Reading an antibody interface on a bacterial prolyl isomerase

The surface this binder covers is a hollow lined with aromatic side chains, rimmed by loops and flanked by exposed strands. It belongs to a bacterial peptidyl-prolyl cis-trans isomerase, and the binder is an antibody Fv. Every structure and outcome described here comes from a model's prediction, and none from an experiment.

Target sequence: MAAAPTTEKLPSGVIVEHVTQGTGAQPAADDVVKVNYRGTLPNGTEFDSSAKHGGPATFPLNRVIPCWTQGVQKMKVGGKAKLTCPAATAYGERGVGPIPPNTDLTFEVELVGIVK

Starting design: VH: EVKLHQSGAELVNPGASVKISCKAPGYFPDLGDIEWVKQRPGHGLEWIGEIIIYNGETNYNEKFKDKATFTADTSSNTAYMQLSSLTSDDSAVYYCAKNGFFYWGQGTTVTVSS VL: DIELTQSPSSMYASLGERVTITCKASQDVSNKVNWFQQKPGKSPKTLIYHTKILLDGVPSRFSGSGSGQDYSLIISSLEFEDMGIYYCLQYYSTPPTFGGGTKLELK

Predicted structure:
């Protein structure tokens, strides 16, 4: 039997469920990360994925929604996690495009690397 | 590779206005920041300001606050910059950029006829 | 506004040479410096973020260093494709500002 995933709840309400623990480096807020991801609405509908953009995506970790800034810092390279993002840590009362106002989001994230 | 697509070149009369578009891919973990930059020969690169597409918040370089106006259309993930009261000093290549200048548009040449 | 002074404003260098381009800020910018390459008729291409982070697809011969007010872009062994104009940017304070550029030409 595989060990149960480790789950962390952050003070902001972000939940980090580690599906696969990484063994590599852990990013800081001012790092640039390379990730695979899939974002879903509460009803399970996908609103975005790195695959739609042709493969792993690269982000400065201080230029993403607070859910990611906080949650991806809990991961290590090679890891996979499920991030549960309260609306306040995502797109808030305004929403954007396919994301309605006041909507909590789920992201499946694989931390592929930290750009050196 | 992230590509930002800008509207085409503009030839305009002095005193007119022009509106430049910048369409960005929708990466929903990002903040939707779009930076605007001016480049003239011999004057280098100047930051005009930024807009956050997703909430419409703007921040202007004081030098450009009476020249440029930013808007956005969240449904098409497109930012716009309007330049008003054009003079020959506004003739330049204008760029948009994303994620703190990680990705750049191809540039839009504005030529103000004299 | 924070001024960035690049040195040199232009230079000639030979293939295989080590090239160093400097960027001096008018105040401490806490490593919030980026470097860009621009080839004629093209948009800028980001090489380095946050002083030393090399972006995907940028050759490993490029590196960055610095702290406080003093920052450098280094090309360890110049290649023909490296010709162009190089700019630094600070994003420590608003407005972000660019250096005046360094034109790198083949000797």
């Amino acid at each position: 039997m595989a060990a149960a995933p480790t789950t962390e709840k952050l003070p902001s309400g972000v939940i980090v469920e580690h599906v696969t623990q990484g063994t590599g480096a852990q990013p800081a807020a001012d790092d640039v990360v390379k990730v695979n991801y899939r974002g879903t609405l509460p009803n399970g509908t996908e609103f975005d994925s790195s695959a739609k953009h042709g493969g792993p995506a690269t982000f400065p970790l201080n230029r993403v929604i607070p859910c990611w800034t906080q949650g991806v810092q809990k991961m290590k390279v090679g890891g996979k996690a499920k991030l549960t993002c309260p609306a306040a840590t995502a797109y808030g009362e305004r929403g954007v495009g396919p994301i309605p106002p006041n909507t909590d989001l789920t992201f499946e994230v694989e931390l592929v690397g930290i750009v050196k | 590779e992230v590509k930002l697509h800008q509207s085409g070149a503009e030839l305009v009369n002095p005193g007119a206005s022009v509106k430049i578009s910048c369409k960005a891919p929708g990466y929903f973990p990002d903040l939707g920041d779009i930076e605007w930059v001016k480049q003239r020969p011999g004057h280098g690169l100047e930051w005009i300001g930024e807009i956050i597409i997703y909430n419409g918040e703007t921040n202007y370089n004081e030098k450009f606050k009476d020249k440029a106006t930013f808007t956005a259309d969240t449904s098409s993930n497109t930012a716009y910059m309007q330049l008003s009261s054009l003079t020959s000093d506004d003739s330049a290549v204008y760029y948009c950029a994303k994620n703190g200048f990680f990705y750049w548009g191809q540039g839009t040449t504005v030529t103000v006829s004299s | 506004d924070i001024e960035l002074t690049q040195s040199p404003s232009s230079m000639y260098a030979s293939l295989g040479e080590r090239v160093t381009i400097t960027c001096k800020a008018s105040q401490d910018v806490s490593n919030k410096v980026n470097w860009f390459q621009q080839k004629p008729g093209k948009s800028p291409k980001t090489l380095i973020y946050h002083t030393k982070i090399l972006l995907d697809g940028v050759p490993s011969r490029f590196s960055g260093s610095g702290s406080g007010q003093d920052y450098s872009l280094i090309i360890s062994s110049l290649e023909f494709e490296d010709m162009g104009i190089y700019y630094c940017l600070q994003y420590y304070s608003t407005p972000p500002t660019f250096g005046g550029g360094t034109k790198l030409e083949l000797k």

Binder residues carry the prefix H: for the heavy chain or L: for the light chain. Target residues have no prefix, so H53 is a target histidine. Numbering runs sequentially along each chain and follows no antibody scheme.

At the start, CDR-H1 lies in the hollow, with H:F28 and H:P29 among Y37, F47, F59, W68 and Y91. CDR-H2 meets the loop bearing R94 and V96, CDR-H3 sits by P60, and the light chain reaches V32, K34 and V115. Each mutant is made from the running best and compared with it, beginning with the starting design.

1. Problem: What's the verdict on H:Y54R?

Solution: Unfavourable, with weaker predicted binding. In CDR-H2, H:Y54 rests against Y91 and V96 while its backbone hydrogen-bonds to R94. Arginine keeps the Y91 contact and finds a hydrogen bond to the backbone of A90, but loses V96 and R94. A flat ring probably covers this partly nonpolar rim better than a flexible, charged chain does.

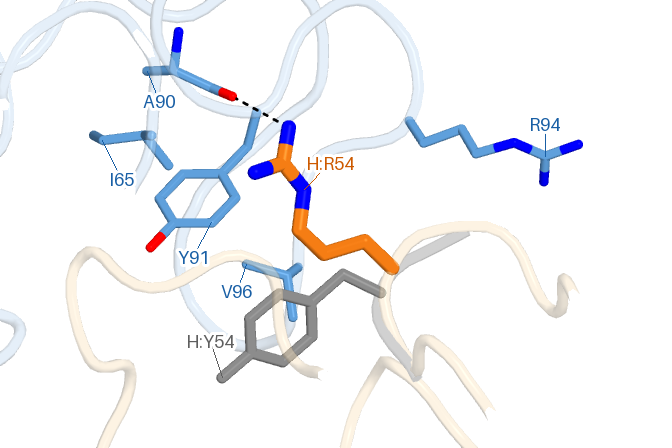
H:Y54R near A90, Y91, R94 and V96, with the old side chain in grey, the new one in orange and target residues in blue. Throughout, dashed lines are the polar contacts of just the one model drawn; only those that persist from model to model count as bonds in the text.

2. Problem: Does H:L31E + H:Y54R weaken or strengthen the binder's grip?

Solution: It weakens the modelled grip. H:L31, in CDR-H1, lies against R63, V64 and I65 and makes a backbone-to-backbone hydrogen bond with R63. Glutamate holds none of these steadily, plausibly because a carboxylate is a poor partner for valine and isoleucine. H:R54 touches A90 and Y91 and hydrogen-bonds to A90 and R94, again without V96. The arginine is unfavourable alone, so the glutamate's share of the loss is uncertain.

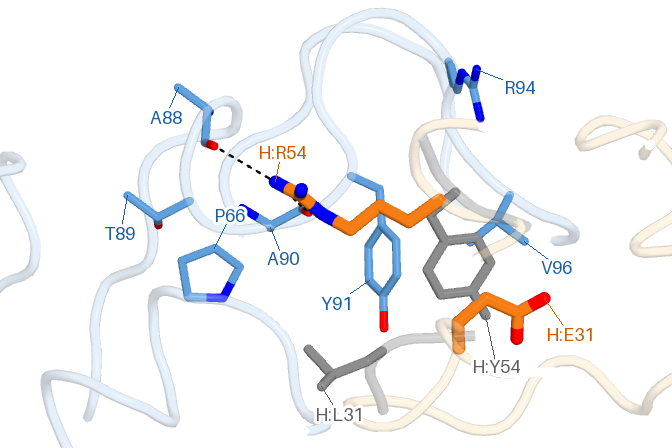
H:L31E + H:Y54R, with the old binder laid onto the new pose and target residues including A90, Y91, R94 and V96.

3. Problem: Is H:Y27T a good idea or a bad one for binding?

Solution: A bad idea, as predicted binding drops. The CDR-H1 tyrosine leans on H53 and F59, whereas threonine only grazes Y37 and D48. The backbone hydrogen bond between H:L31 and R63 also disappears, suggesting that the large ring helps seat the rest of the loop.

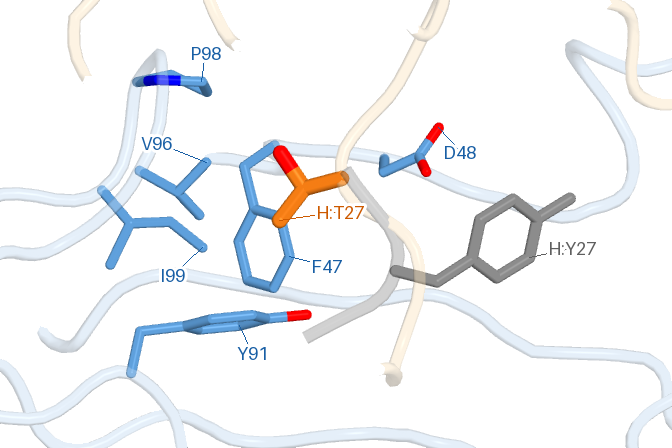
H:Y27T, with the old binder laid onto the new pose and target residues including F47, D48, Y91 and V96.

4. Problem: Is L:L55V affinity-enhancing, affinity-reducing or affinity-neutral?

Solution: Affinity-reducing, by prediction. Neither leucine nor valine at this CDR-L2 position keeps a steady hold on the target, so the contacts don't explain the result. The leucine may support the loop from within.

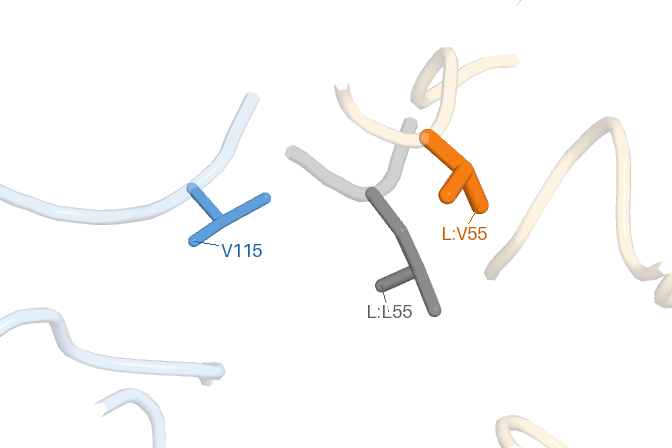
L:L55V, shown with the target's V115.

5. Problem: Would H:Y54E help or hurt the interaction?

Solution: It is predicted to hurt badly. Tyrosine has its contacts with Y91, V96 and R94, but the glutamate mutant cannot be placed reliably on the target, so no new contacts can be read. Glutamate offers less nonpolar surface than either tyrosine or arginine, which may be why it fares so poorly despite the positive R94 nearby.

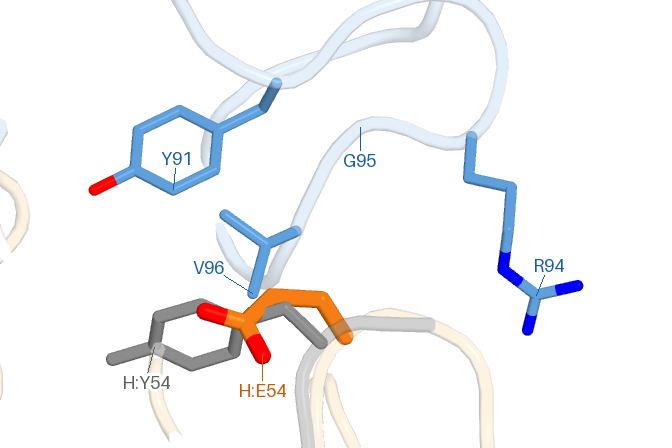
H:Y54E, shown with Y91, R94, G95 and V96.

6. Problem: What's the verdict on H:N55D + L:I53L?

Solution: Neutral, with predicted binding about the same. In CDR-H2, the backbone hydrogen bond from H:N55 to R94 gives way to simple contact between aspartate and R94. In CDR-L2, leucine touches K116 where isoleucine touched V32 and V115. Both substitutions roughly preserve size and may just trade comparable contacts, though opposing effects could also cancel. Neither is kept.

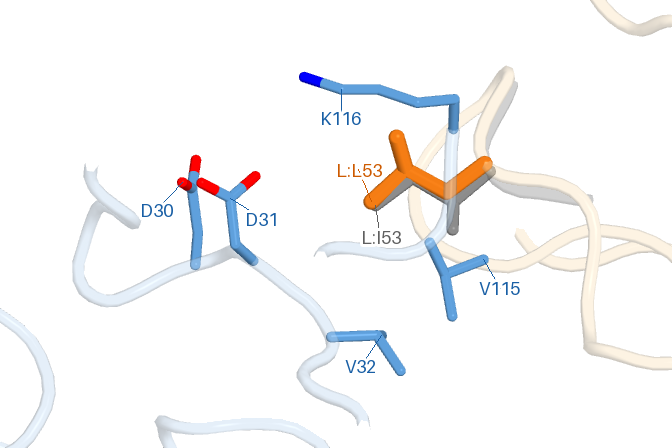
L:I53L, shown with D30, V32, V115 and K116.

7. Problem: Does H:G26R + H:Y103F weaken or strengthen the grip?

Solution: Neither, as the computed grip is essentially unchanged. At the start of CDR-H1, arginine brushes D48 and H53 just as glycine does, forming no salt bridge. In CDR-H3, removing the tyrosine hydroxyl ends a faint contact with T58. Elsewhere, H:N55 settles against R94 and L:H50 against D30, with no net benefit. Both substituted positions seem peripheral, and the pair is left behind.

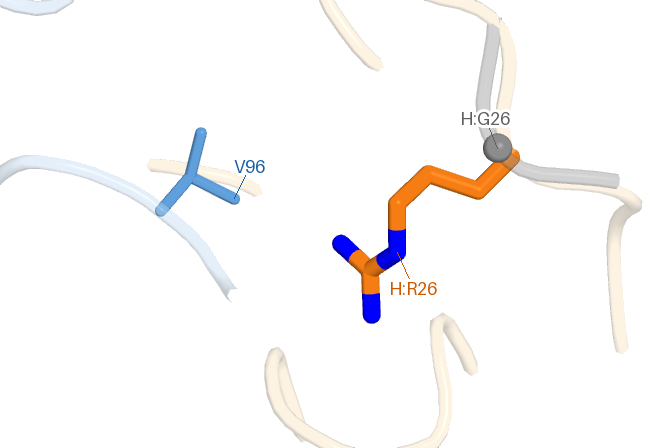
H:G26R, shown with the target's V96.

8. Problem: Is H:G26L a good idea or a bad one?

Solution: Neither, really, since predicted binding holds steady. The glancing contacts of glycine with D48 and H53 are replaced by a hydrogen bond from the binder's backbone to H53. The leucine side chain itself finds no steady partner, which fits a position at the edge of the interface. Glycine stays.

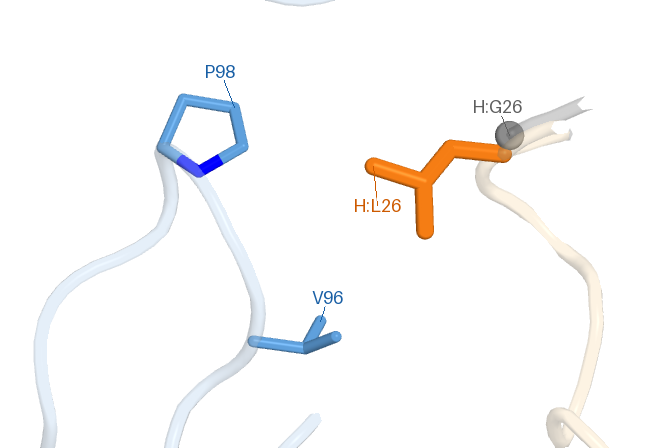
H:G26L, shown with V96 and P98.

9. Problem: Is H:Y54R + H:F102M affinity-enhancing, affinity-reducing or affinity-neutral?

Solution: Affinity-enhancing in the model, and the pair becomes the running best. H:R54 retains Y91 but gives up the tyrosine's contacts with V96 and R94. In CDR-H3, methionine lies against V32 and P60, as phenylalanine did. H:N55 gains contact with R94 and L:H50 with D30, while H:D30 loses its backbone hydrogen bond to Y91. Since H:Y54R alone is unfavourable, adding methionine makes the difference in this background, though it is never tested by itself. Its flexible chain may fit the nonpolar patch more easily, but the contacts offer little explanation.

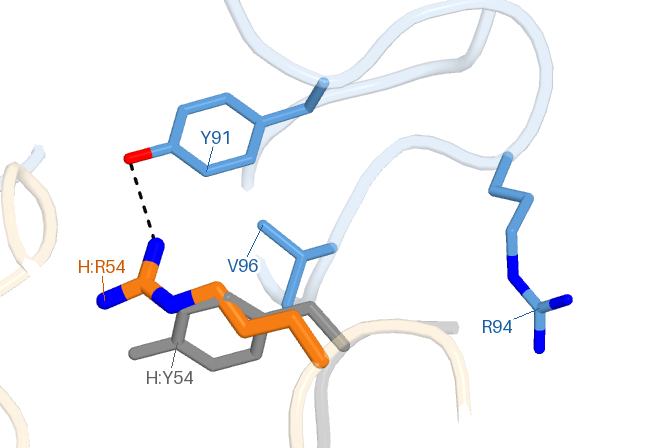
H:Y54R, shown with Y91, R94 and V96.

10. Problem: Would H:N99W help or hurt the interaction?

Solution: It helps, according to the prediction, and joins the running best. The CDR-H3 asparagine touches only P60, whereas tryptophan spreads across T58, F59, P60 and R63. A broad ring system suits proline and the flat face of an arginine, so the extra covered surface is the likely benefit. H:L31 also gains contact with I65. The mutant comes out ahead despite losing a salt bridge between H:E50 and R63 and the contact of L:Y49 with P60.

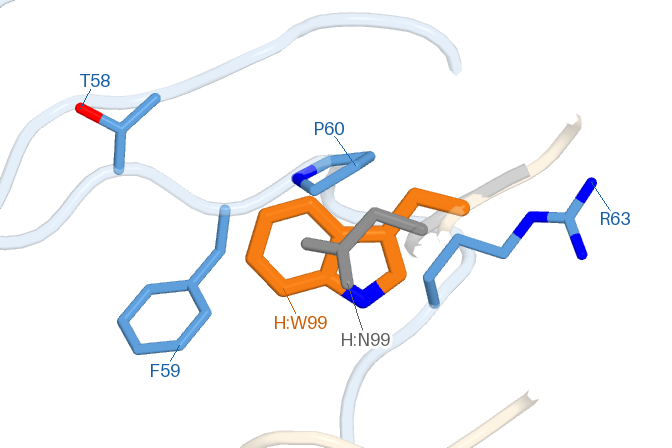
H:N99W, shown with T58, F59, P60 and R63.

11. Problem: What's the verdict on H:D33R + H:G100Q?

Solution: Unfavourable, with binding expected to weaken. H:D33, in CDR-H1, forms a salt bridge with R63, and arginine replaces it with a positive charge pressed close to another. In CDR-H3, glutamine makes fuller contact with R63 than glycine did. Charge repulsion is a natural suspect, but the two substitutions are not tested separately.

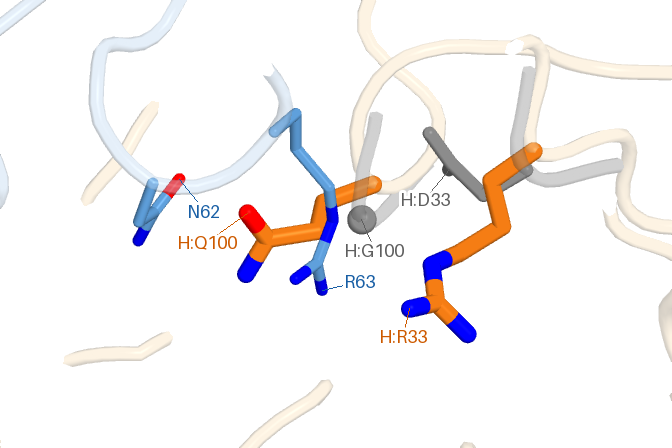
H:D33R + H:G100Q, shown with N62 and R63.

12. Problem: Does H:E57K weaken or strengthen the grip?

Solution: Neither, with the modelled grip much as before. Glutamate and lysine both lack steady target contacts at this CDR-H2 position, so the charge reversal probably happens too far from a partner to matter. It is not carried forward.

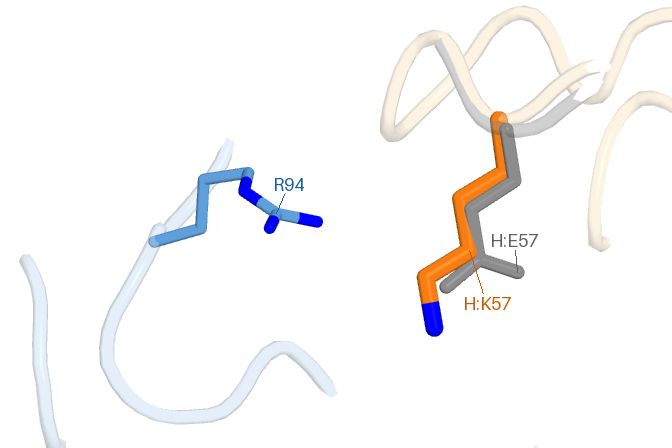
H:E57K, shown with the target's R94.

13. Problem: Is H:P29V a good idea or a bad one?

Solution: A bad idea, with a fall in predicted affinity. Proline nestles among Y37, F59 and W68, and its backbone hydrogen-bonds to that of I65. Valine keeps that bond and the contacts with F59 and W68, and adds I65, F107 and a backbone hydrogen bond to Y91. However, it loses Y37, and the neighbouring H:F28 no longer rests on Y91. The rigid proline ring probably shapes CDR-H1 to the hollow in a way that extra contacts cannot replace.

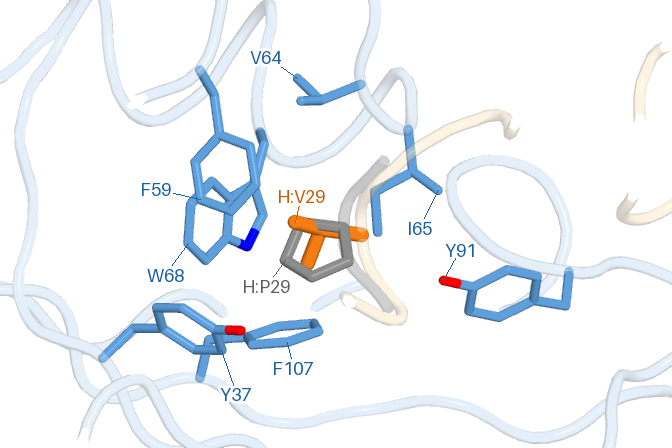
H:P29V, shown with Y37, F59, I65, W68, Y91 and F107.

14. Problem: Is H:L31V + H:D33S affinity-enhancing, affinity-reducing or affinity-neutral?

Solution: It is computed to be affinity-reducing. Valine preserves the backbone hydrogen bond with R63 and the contacts with R63 and V64, but falls short of I65. Serine only skims R63, where aspartate made a salt bridge. Either the shorter nonpolar reach or the missing charge could be responsible, or both.

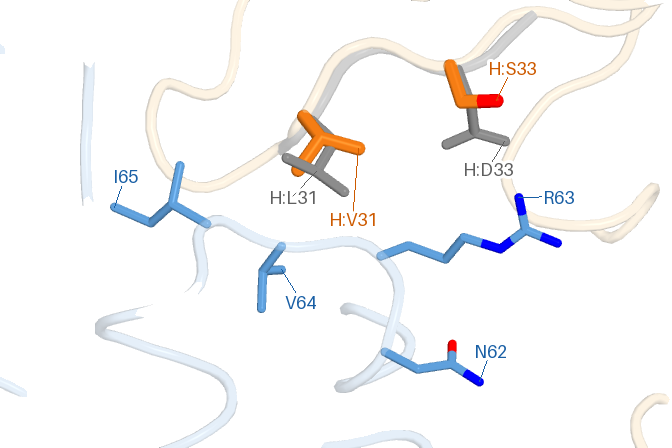
H:L31V + H:D33S, shown with N62, R63, V64 and I65.

15. Problem: Would H:G100A help or hurt the interaction?

Solution: It is predicted to help, and enters the running best. Glycine and alanine both make only slight contact with R63, so the contacts leave the gain unexplained. Alanine allows fewer backbone conformations and may steady CDR-H3 next to H:W99.

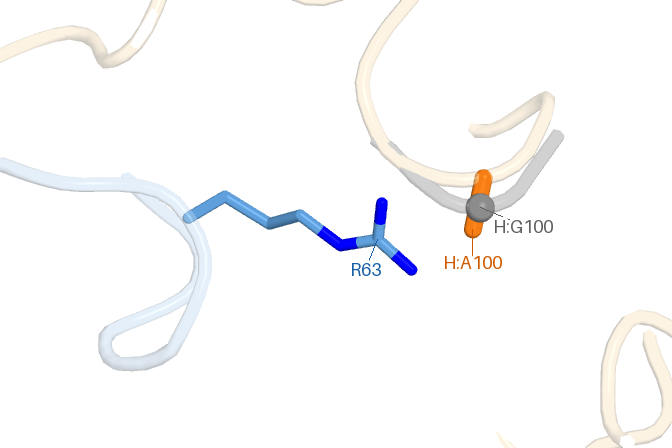
H:G100A, shown with the target's R63.

16. Problem: What's the verdict on L:S93D?

Solution: Neutral, with little change in predicted binding. Neither serine nor aspartate at this CDR-L3 position engages the target steadily, so the new charge appears to have nothing to pair with. Serine stays.

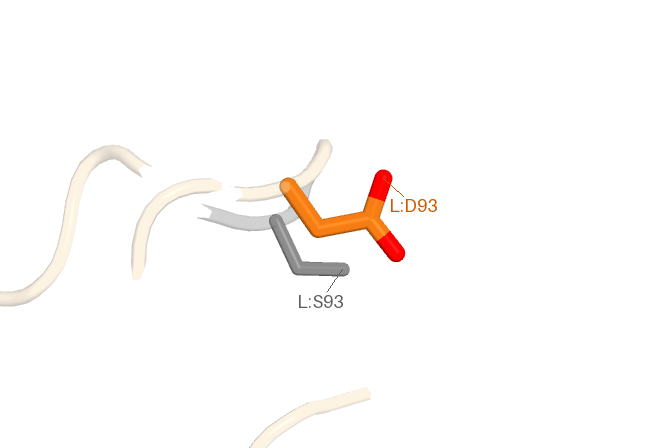
L:S93D, with no target residue close enough to be drawn.

The best design overall is mutant 15, which carries H:Y54R + H:N99W + H:G100A + H:F102M. It is predicted to bind far better than the starting design, and its interface is modelled with confidence.

Final design: VH: EVKLHQSGAELVNPGASVKISCKAPGYFPDLGDIEWVKQRPGHGLEWIGEIIIRNGETNYNEKFKDKATFTADTSSNTAYMQLSSLTSDDSAVYYCAKWAFMYWGQGTTVTVSS VL: DIELTQSPSSMYASLGERVTITCKASQDVSNKVNWFQQKPGKSPKTLIYHTKILLDGVPSRFSGSGSGQDYSLIISSLEFEDMGIYYCLQYYSTPPTFGGGTKLELK

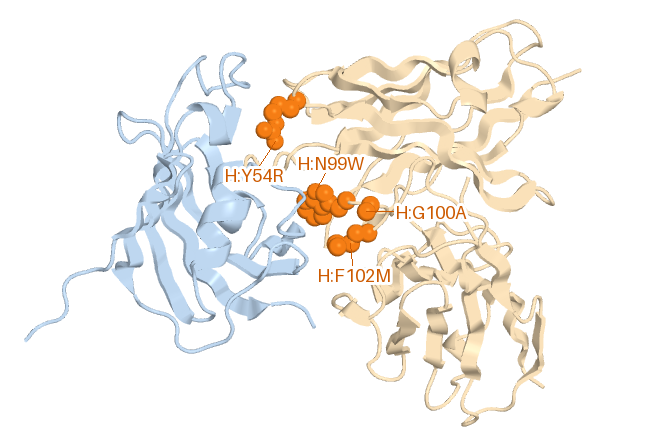
The whole final complex, with the target in pale blue, the binder in pale orange and the side chains that differ from the start as orange spheres.

What does this target want from a binder? The predictions favour a CDR-H1 that fits the hollow closely: an aromatic ring at H:27 against H53 and F59, and proline at H:29 among Y37, F59 and W68. Between them, H:F28 reaches F47, D48, Y91, V96, P98 and I99, though it is never varied. They also favour keeping leucine at H:31 for V64 and I65 and an acid at H:33 for R63, with evidence that comes from paired substitutions.

In CDR-H3, the predictions favour tryptophan at H:99 across T58, F59, P60 and R63, alanine at H:100, and methionine at H:102 beside P60. H:54 appears to need a large side chain resting on Y91, and arginine comes out ahead there only together with H:M102. The light chain completes the interface, with L:Y49 and L:I53 on V32 and L:D56 paired with K34.

The predictions argue against glutamate at H:54 above all, and against threonine at H:27 and valine at H:29 or L:55. More tentatively, they disfavour shortening or charging H:31 and removing or reversing the charge at H:33. The substitutions tried at the peripheral H:26, H:57 and L:93 bring no predicted gain.